# Reading a nanobody interface through its mutants

The target is UPF0213 protein JT31_14965, from Gammaproteobacteria.

Target sequence: MTSWYLYLIRCTDNRLYTGITTDVERRFAQHQAGKGAKALRGKGELALVFSQAVGDRSLALRAEYRIKQLSKAEKERLVGGKMPLEDLLASLQGKTR

Starting nanobody, numbered sequentially along the chain: EVQLLESGGGLVQPGGSLRLSCAASGFTVGWQVMSWVRQAPGKGPEWVSGIIGGEGTTWYAASVKGRFTISRDNSKNTLYLQMNSLRAEDTAVYYCARGMFLNPRSGKYPRGQGTLVTVSS

Co-folded model of the target and the binder:
């Protein structure tokens, strides 16, 4: 069983990028090398500031969508540990039919 | 206010061991992506190891994998780096930092003042 991770990367302009992957270390290295997401190319020094296992690909995609809709302030609360990802995940699973 | 205080550095012979500590305040270590970064004399910063908040998955640079172990004690809000089989090329100032930087360049991320590790033959 392959677990998917949700992660956030902080750019030098202080923006947060949200992604999912099965291998955060490899994916983050791709982003830093300019071989990953177009949005992260040319953004200078990247910092991985959040990474947590989510579950299967379907749940990870839904979590990614919800996190991308959050405000910057809400994403900062997630990164700072003041908004548990587990609560979001439970909500997504509880609302799935 | 975020504060990080590294300790545990010193002089050690090749093949020796040291354990570095990073006492944190102003945030909870167990919720953060935390890392160790080192800077050797005359060189740029080099990422060494990282640990993910929550489940605590650990990552290592190839140059230290198998020799160094990152860990944390959430009850003490402290990050550790156990360094074994030390080599002369491990000589550096070691910093703990919030976040993980595969290619660090600046000191603008939250980090401490560092602790010096000298490995001399």

All structures and binding outcomes here are a computer model's predictions, with nothing measured.

## 1. W59Y and R105K

How does binding shift, if at all, with W59Y in CDR2 and R105K in CDR3? It is predicted to shift downward from the starting design, our first reference. There, binder Trp59 rests on target Val24, Glu25 and Leu48, while binder Arg105 packs against target Glu45 and makes a backbone hydrogen bond to it. The mutant has no reliable pose, and we cannot divide the blame between its mutations.

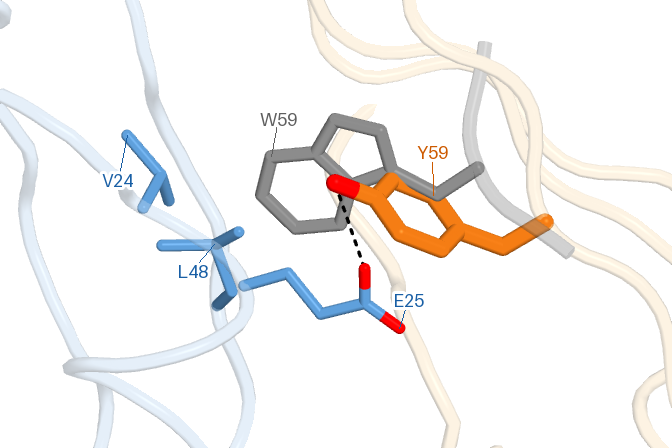
W59Y beside target Val24, Glu25 and Leu48, with the old side chain gray, the new one orange and target residues blue. Throughout, dashed lines are the polar contacts of just the one model drawn; only those that persist from model to model count as bonds in the text.

## 2. V33Y

Can you tell me whether V33Y in CDR1 affects binding? It seems to: predicted binding weakens. The valine lies against Val49 and Phe50 on a target strand. A tyrosine ring may be too bulky there, though the model cannot place this mutant with confidence.

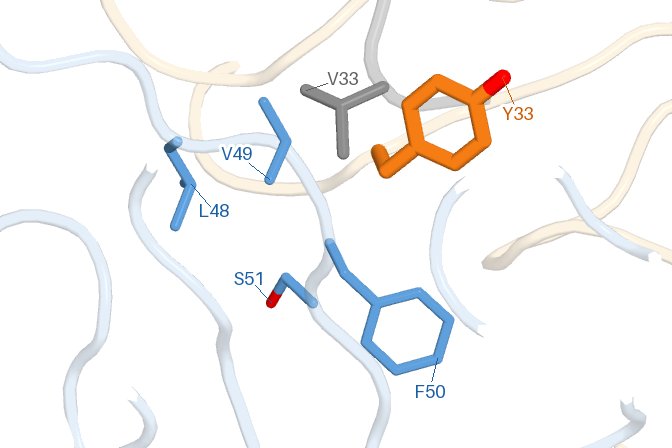
V33Y beside target Leu48, Val49, Phe50 and Ser51.

## 3. V33I

If the V33I mutant were made, would it lose grip? Yes, its grip is expected to loosen, and its pose is uncertain. Isoleucine keeps valine's branched, hydrophobic character and adds just one carbon, which suggests little spare room against target Val49 and Phe50.

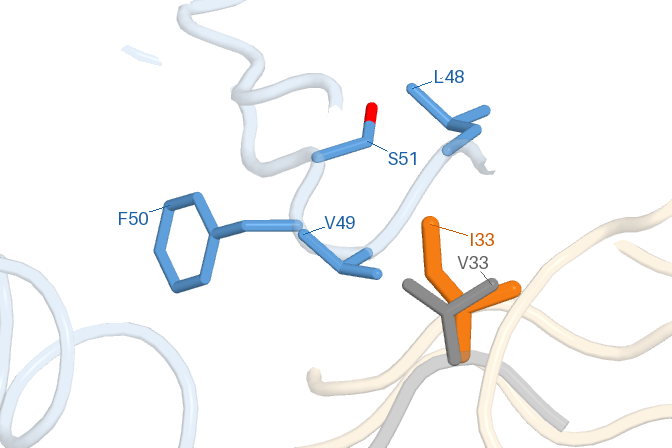
V33I beside target Leu48, Val49, Phe50 and Ser51.

## 4. M100G

Which way, if either, does M100G in CDR3 move binding? The prediction moves downward, with no dependable pose. The methionine holds target Leu48 through both packing and a hydrogen bond between backbones. Glycine could in principle keep that bond, but it removes the side chain and may leave the loop too flexible.

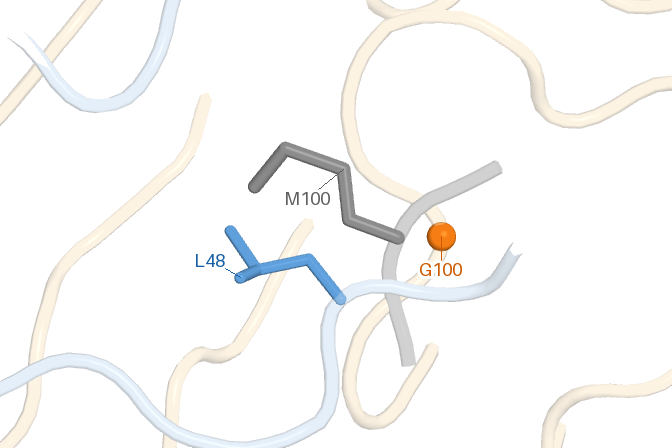
M100G beside target Leu48.

## 5. W59V

Does W59V affect how the nanobody binds? It doesn't appear to: predicted binding is about level, and the reference stays. Valine keeps target Glu25 but no longer reaches Val24 or Leu48. Elsewhere, packing on target Ser51 and Gln32 disappears, while binder Arg98 bonds to the backbone of target Val79 and binder Met100 meets target Phe28. These gains may offset the losses.

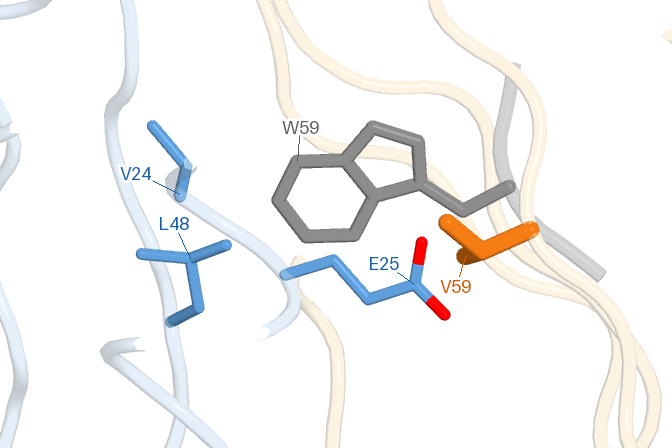
W59V beside target Val24, Glu25 and Leu48.

## 6. T28Y

Would T28Y in CDR1 cost the nanobody its grip? No, its modelled grip tightens greatly, and this mutant becomes the reference. Threonine had no stable contact, whereas the tyrosine's backbone bonds to that of target Gly81. Binder Trp31 gains target Gln52 and Pro84, and binder Val33 gains target Ser51, although binder Asn103 leaves target Gln32. Since tyrosine bonds through its backbone, the benefit may lie in how the loop settles.

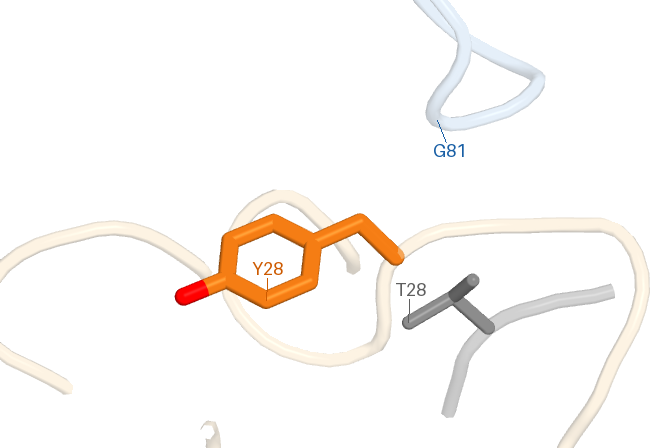
T28Y beside target Gly81.

## 7. R105K

How does binding respond to R105K alone? It shifts sharply downward in the prediction. Arginine made a backbone hydrogen bond to target Glu45, which lysine only grazes. Binder Trp31 also loses its bond to target Gln52, and binder Ile52 and Thr57 release target Tyr5. Keeping the positive charge is apparently not enough.

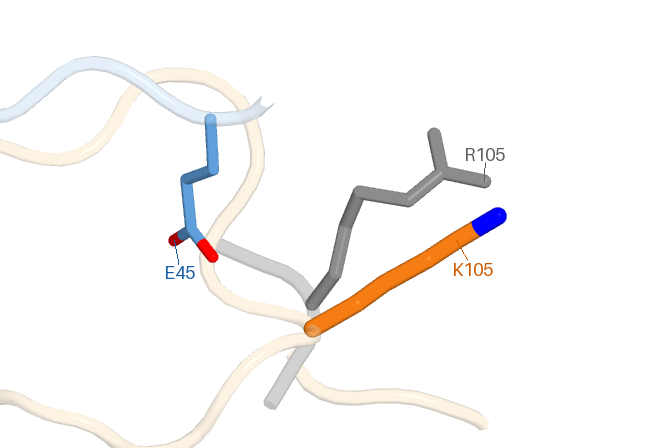
R105K beside target Glu45.

## 8. E55Y

Would you say E55Y in CDR2 affects binding? It seems to: computed binding weakens greatly. The glutamate only brushes target Ala53 in this reference, and tyrosine finds no lasting partner. So small a change in contacts does not explain so large a drop.

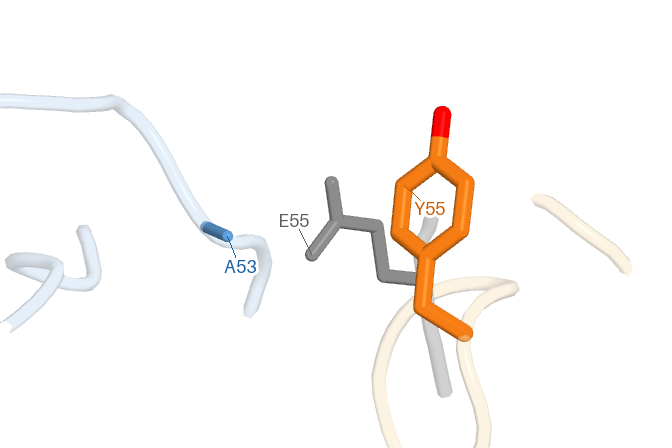
E55Y beside target Ala53.

## 9. R98Y

If we made R98Y in CDR3, would the hold slacken? Yes, it is predicted to slacken a great deal, and no convincing pose emerges. The arginine hardly meets target Gly80, so direct contact explains little. Its charge or its influence on loop shape may matter.

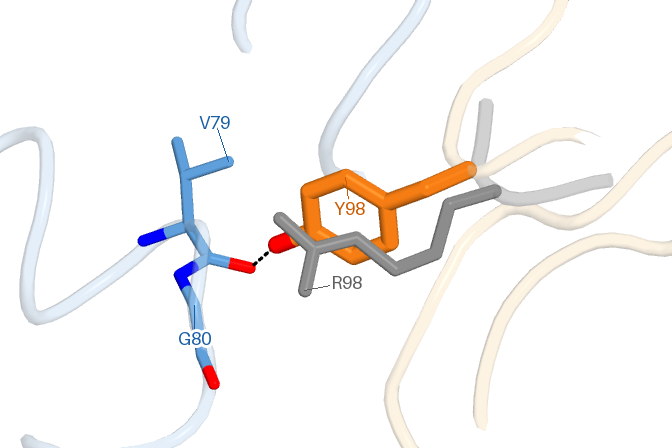
R98Y beside target Val79 and Gly80.

## 10. I52S

Could you tell me how I52S in CDR2 shifts binding, if at all? Predicted binding shifts upward, and I52S joins T28Y in the reference. Isoleucine touched target Tyr5 and Ser51, and serine keeps only Ser51. Binder Thr57 loses its bond to target Tyr5, but binder Glu55 now lies against target Tyr5 and Gln52 and bonds to the backbone of Ala53. A smaller, polar residue may let the loop sit closer to this strand.

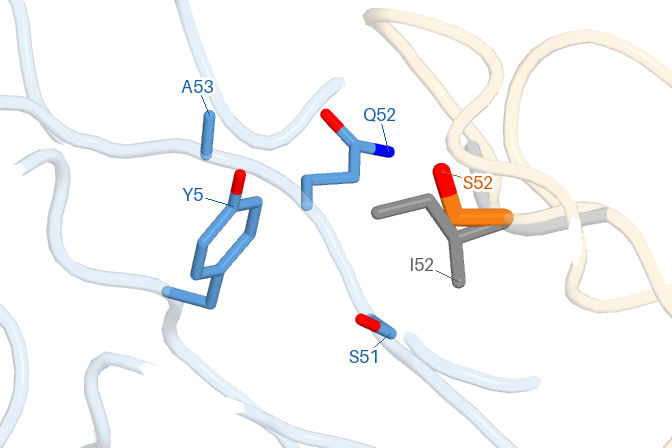
I52S beside target Tyr5, Ser51, Gln52 and Ala53.

## 11. W31F

Does W31F in CDR1 make a difference? It seems to: modelled binding is far weaker. Tryptophan spans the target loop from Gly81 to Pro84 and makes a backbone hydrogen bond to target Gln52. Phenylalanine retains only Gly81, and other contacts with target Ser51 and Tyr5 go too. The smaller ring probably cannot cover the same surface.

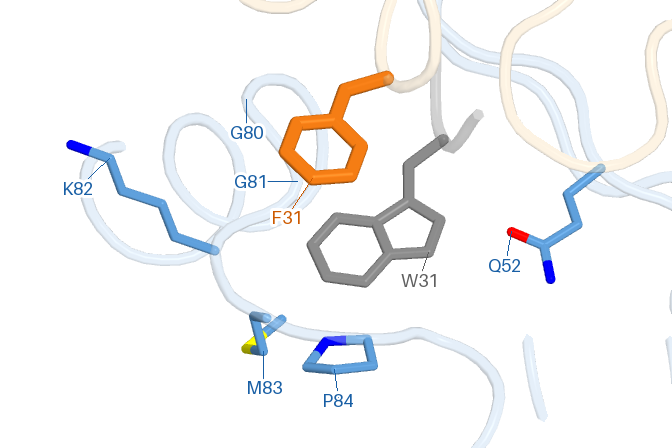
W31F beside target Gln52 and Gly80 through Pro84.

## 12. G54A

Would a mutant with G54A in CDR2 lose grip? Yes, its expected grip is much looser. Glycine skims target Gln52, while alanine makes no consistent contact, and binder Trp31 loses target Gln52, Lys82 and Met83. Glycine permits backbone shapes that other residues resist, so even a methyl group may distort this loop.

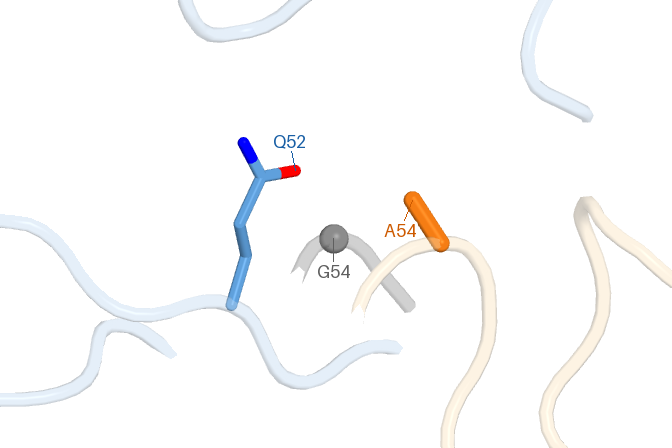
G54A beside target Gln52.

## 13. E55G

Where does binding go with E55G? It goes steeply down in the model, leaving the pose unresolved. In the present reference, the glutamate packs against target Tyr5, Gln52 and Ala53 and bonds to the Ala53 backbone. Glycine has neither the reach nor the polar tip, which plausibly accounts for the loss.

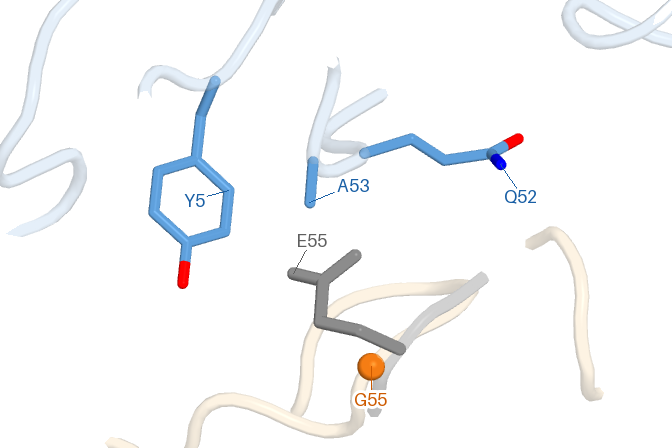
E55G beside target Tyr5, Gln52 and Ala53.

## 14. Q32F

Can you say whether Q32F in CDR1 affects binding? It appears to: predicted binding weakens severely, without a trustworthy pose. The binder's glutamine hydrogen-bonds to the backbone of Val79, near the end of a target helix. A phenyl ring cannot replace that bond and may also crowd the site.

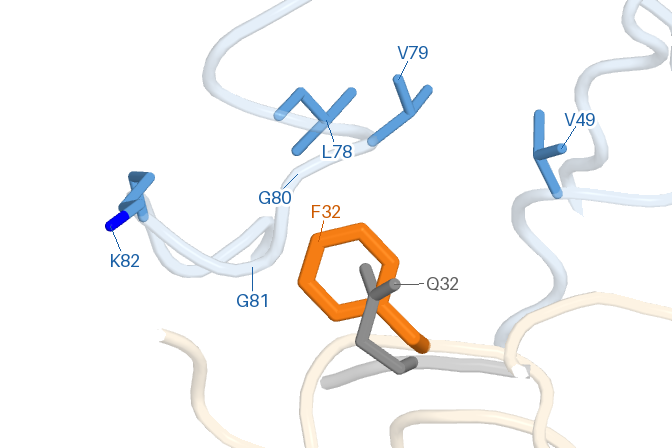
Q32F, laid onto the reference pose, beside target Val49 and Leu78 through Lys82.

## 15. Y28N and F101M

With Y28N in CDR1 and F101M in CDR3, would the grip loosen? No, it is predicted to tighten, and both mutations enter the reference alongside I52S. Binder Tyr28 had come to touch target Gly81 only lightly, and asparagine restores the bond between their backbones. Methionine keeps phenylalanine's packing on target Glu45 and Ala47 but gives up Leu46. Backbone hydrogen bonds to target Glu45 now come from binder Leu102 and Asn103 instead of Arg105. A flexible methionine might help CDR3 rearrange, but neither mutation can be credited alone.

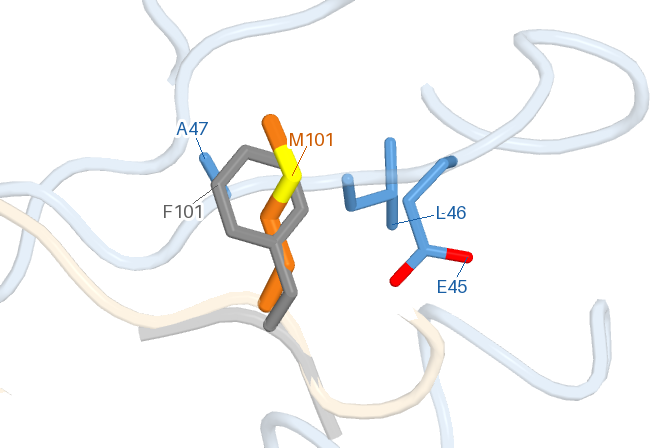
F101M beside target Glu45, Leu46 and Ala47.

## 16. M100F

What shift, if any, comes with M100F? Computed binding falls a long way. Like methionine, phenylalanine packs against target Phe28 and Leu48 and keeps the backbone bond to Leu48. New packing appears on target Ser51 and Gly80, while binder Leu102 loses its bond to target Glu45. The rigid ring may nudge CDR3, but the contacts hardly explain the size of the fall.

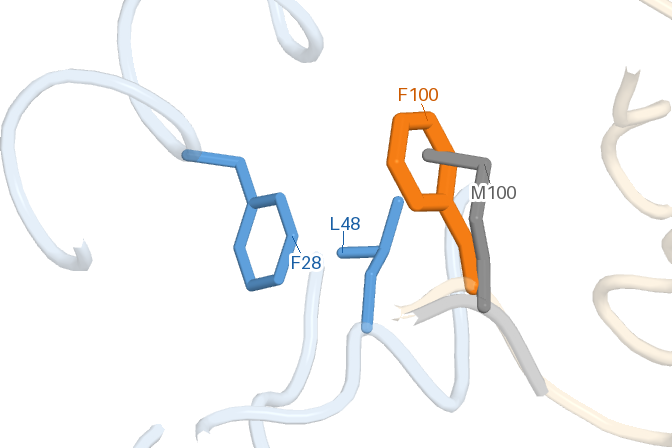
M100F beside target Phe28 and Leu48.

## 17. G53Y and L102R

Do G53Y in CDR2 and L102R in CDR3 affect binding? They seem to: it is predicted to be much weaker, with no settled pose. The glycine paired its backbone with that of target Ser51. The leucine rested on Phe28 and Ala29 of a target helix and bonded to target Glu45. Either bulk beside the strand or charge on that hydrophobic patch could be responsible.

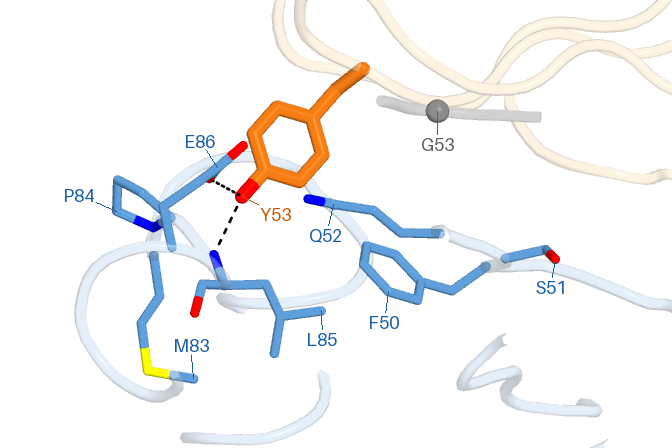
G53Y beside target Phe50 through Gln52 and Met83 through Glu86.

## 18. S52D and G53F

If S52D and G53F were made together, would the nanobody lose grip? Yes, its modelled grip loosens greatly, and its placement becomes uncertain. Both replaced residues contact target Ser51, serine by packing and glycine through its backbone. A charge or a ring may be hard to fit so near the strand, though we cannot separate their effects.

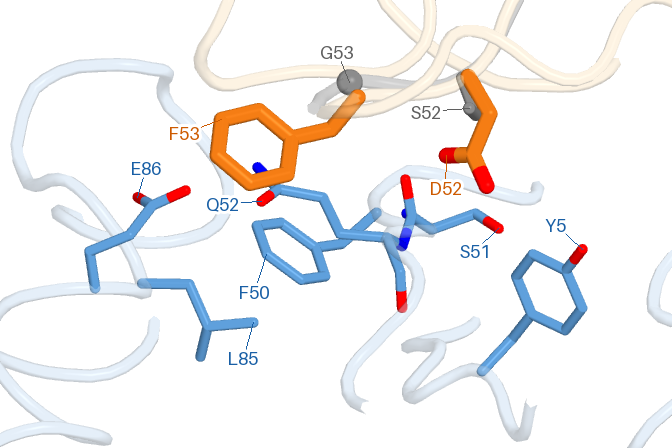
S52D and G53F, laid onto the reference pose, beside target Tyr5, Phe50, Ser51, Gln52, Leu85 and Glu86.

## 19. G54V and R98Y

How, if at all, does binding shift with G54V and R98Y? It is predicted to shift far downward. Valine packs against target Gln52, which glycine only skimmed, and tyrosine bonds to the backbones of target Val79 and Gly80, where arginine bonded only to Gly80. Binder Arg105 also regains target Glu45. However, binder Phe27 and Asn28 lose target Gly81, and binder Met100 loses target Phe28. The local gains seem to come at the expense of the wider fit, and each mutation also fared poorly alone in an earlier reference.

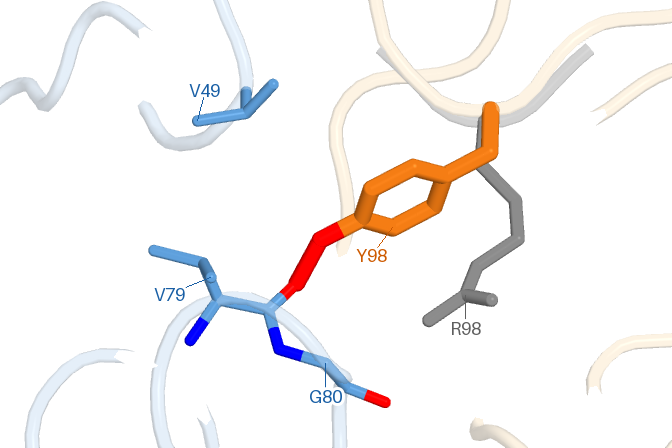
R98Y beside target Val49, Val79 and Gly80.

## What does this target want from a binder?

The highest-ranked design is mutant 15, which differs from the start by T28N, I52S and F101M. It is predicted to bind far better than the start, with a confidently modelled interface.

Its sequence: EVQLLESGGGLVQPGGSLRLSCAASGFNVGWQVMSWVRQAPGKGPEWVSGISGGEGTTWYAASVKGRFTISRDNSKNTLYLQMNSLRAEDTAVYYCARGMMLNPRSGKYPRGQGTLVTVSS

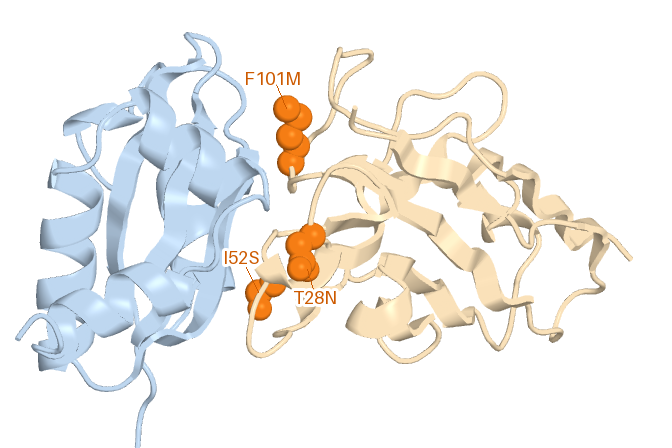
The whole final complex, with the target pale blue, the binder pale orange and side chains that differ from the start as orange spheres.

The predictions favor a binder that grips the target's backbone, with side chains sized to let it come close. Along the target strand from Ala47 to Ala53, that means a compact Val33, a small Ser52, glycines at 53 and 54, a hydrogen-bonding Glu55 and a flexible, hydrophobic Met100.

Against target Val79 to Pro84, they favor the binder's broad Trp31 ring and hydrogen bonds from its Gln32, Arg98 and Asn28 backbone. In CDR3, Met101 lies against target Glu45 and Ala47, and the binder's hydrophobic Leu102 covers target Phe28 and Ala29, while the loop's backbone bonds to target Glu45. Binder position 59 looks more tolerant, accepting valine about as well as tryptophan in the starting design.

They disfavor enlarging binder positions 33 and 54, shrinking Trp31, stripping the side chains from 55 or 100, and placing aromatic rings at 32, 55, 98, 100 and possibly 53. Even swaps as conservative as V33I and R105K weaken predicted binding.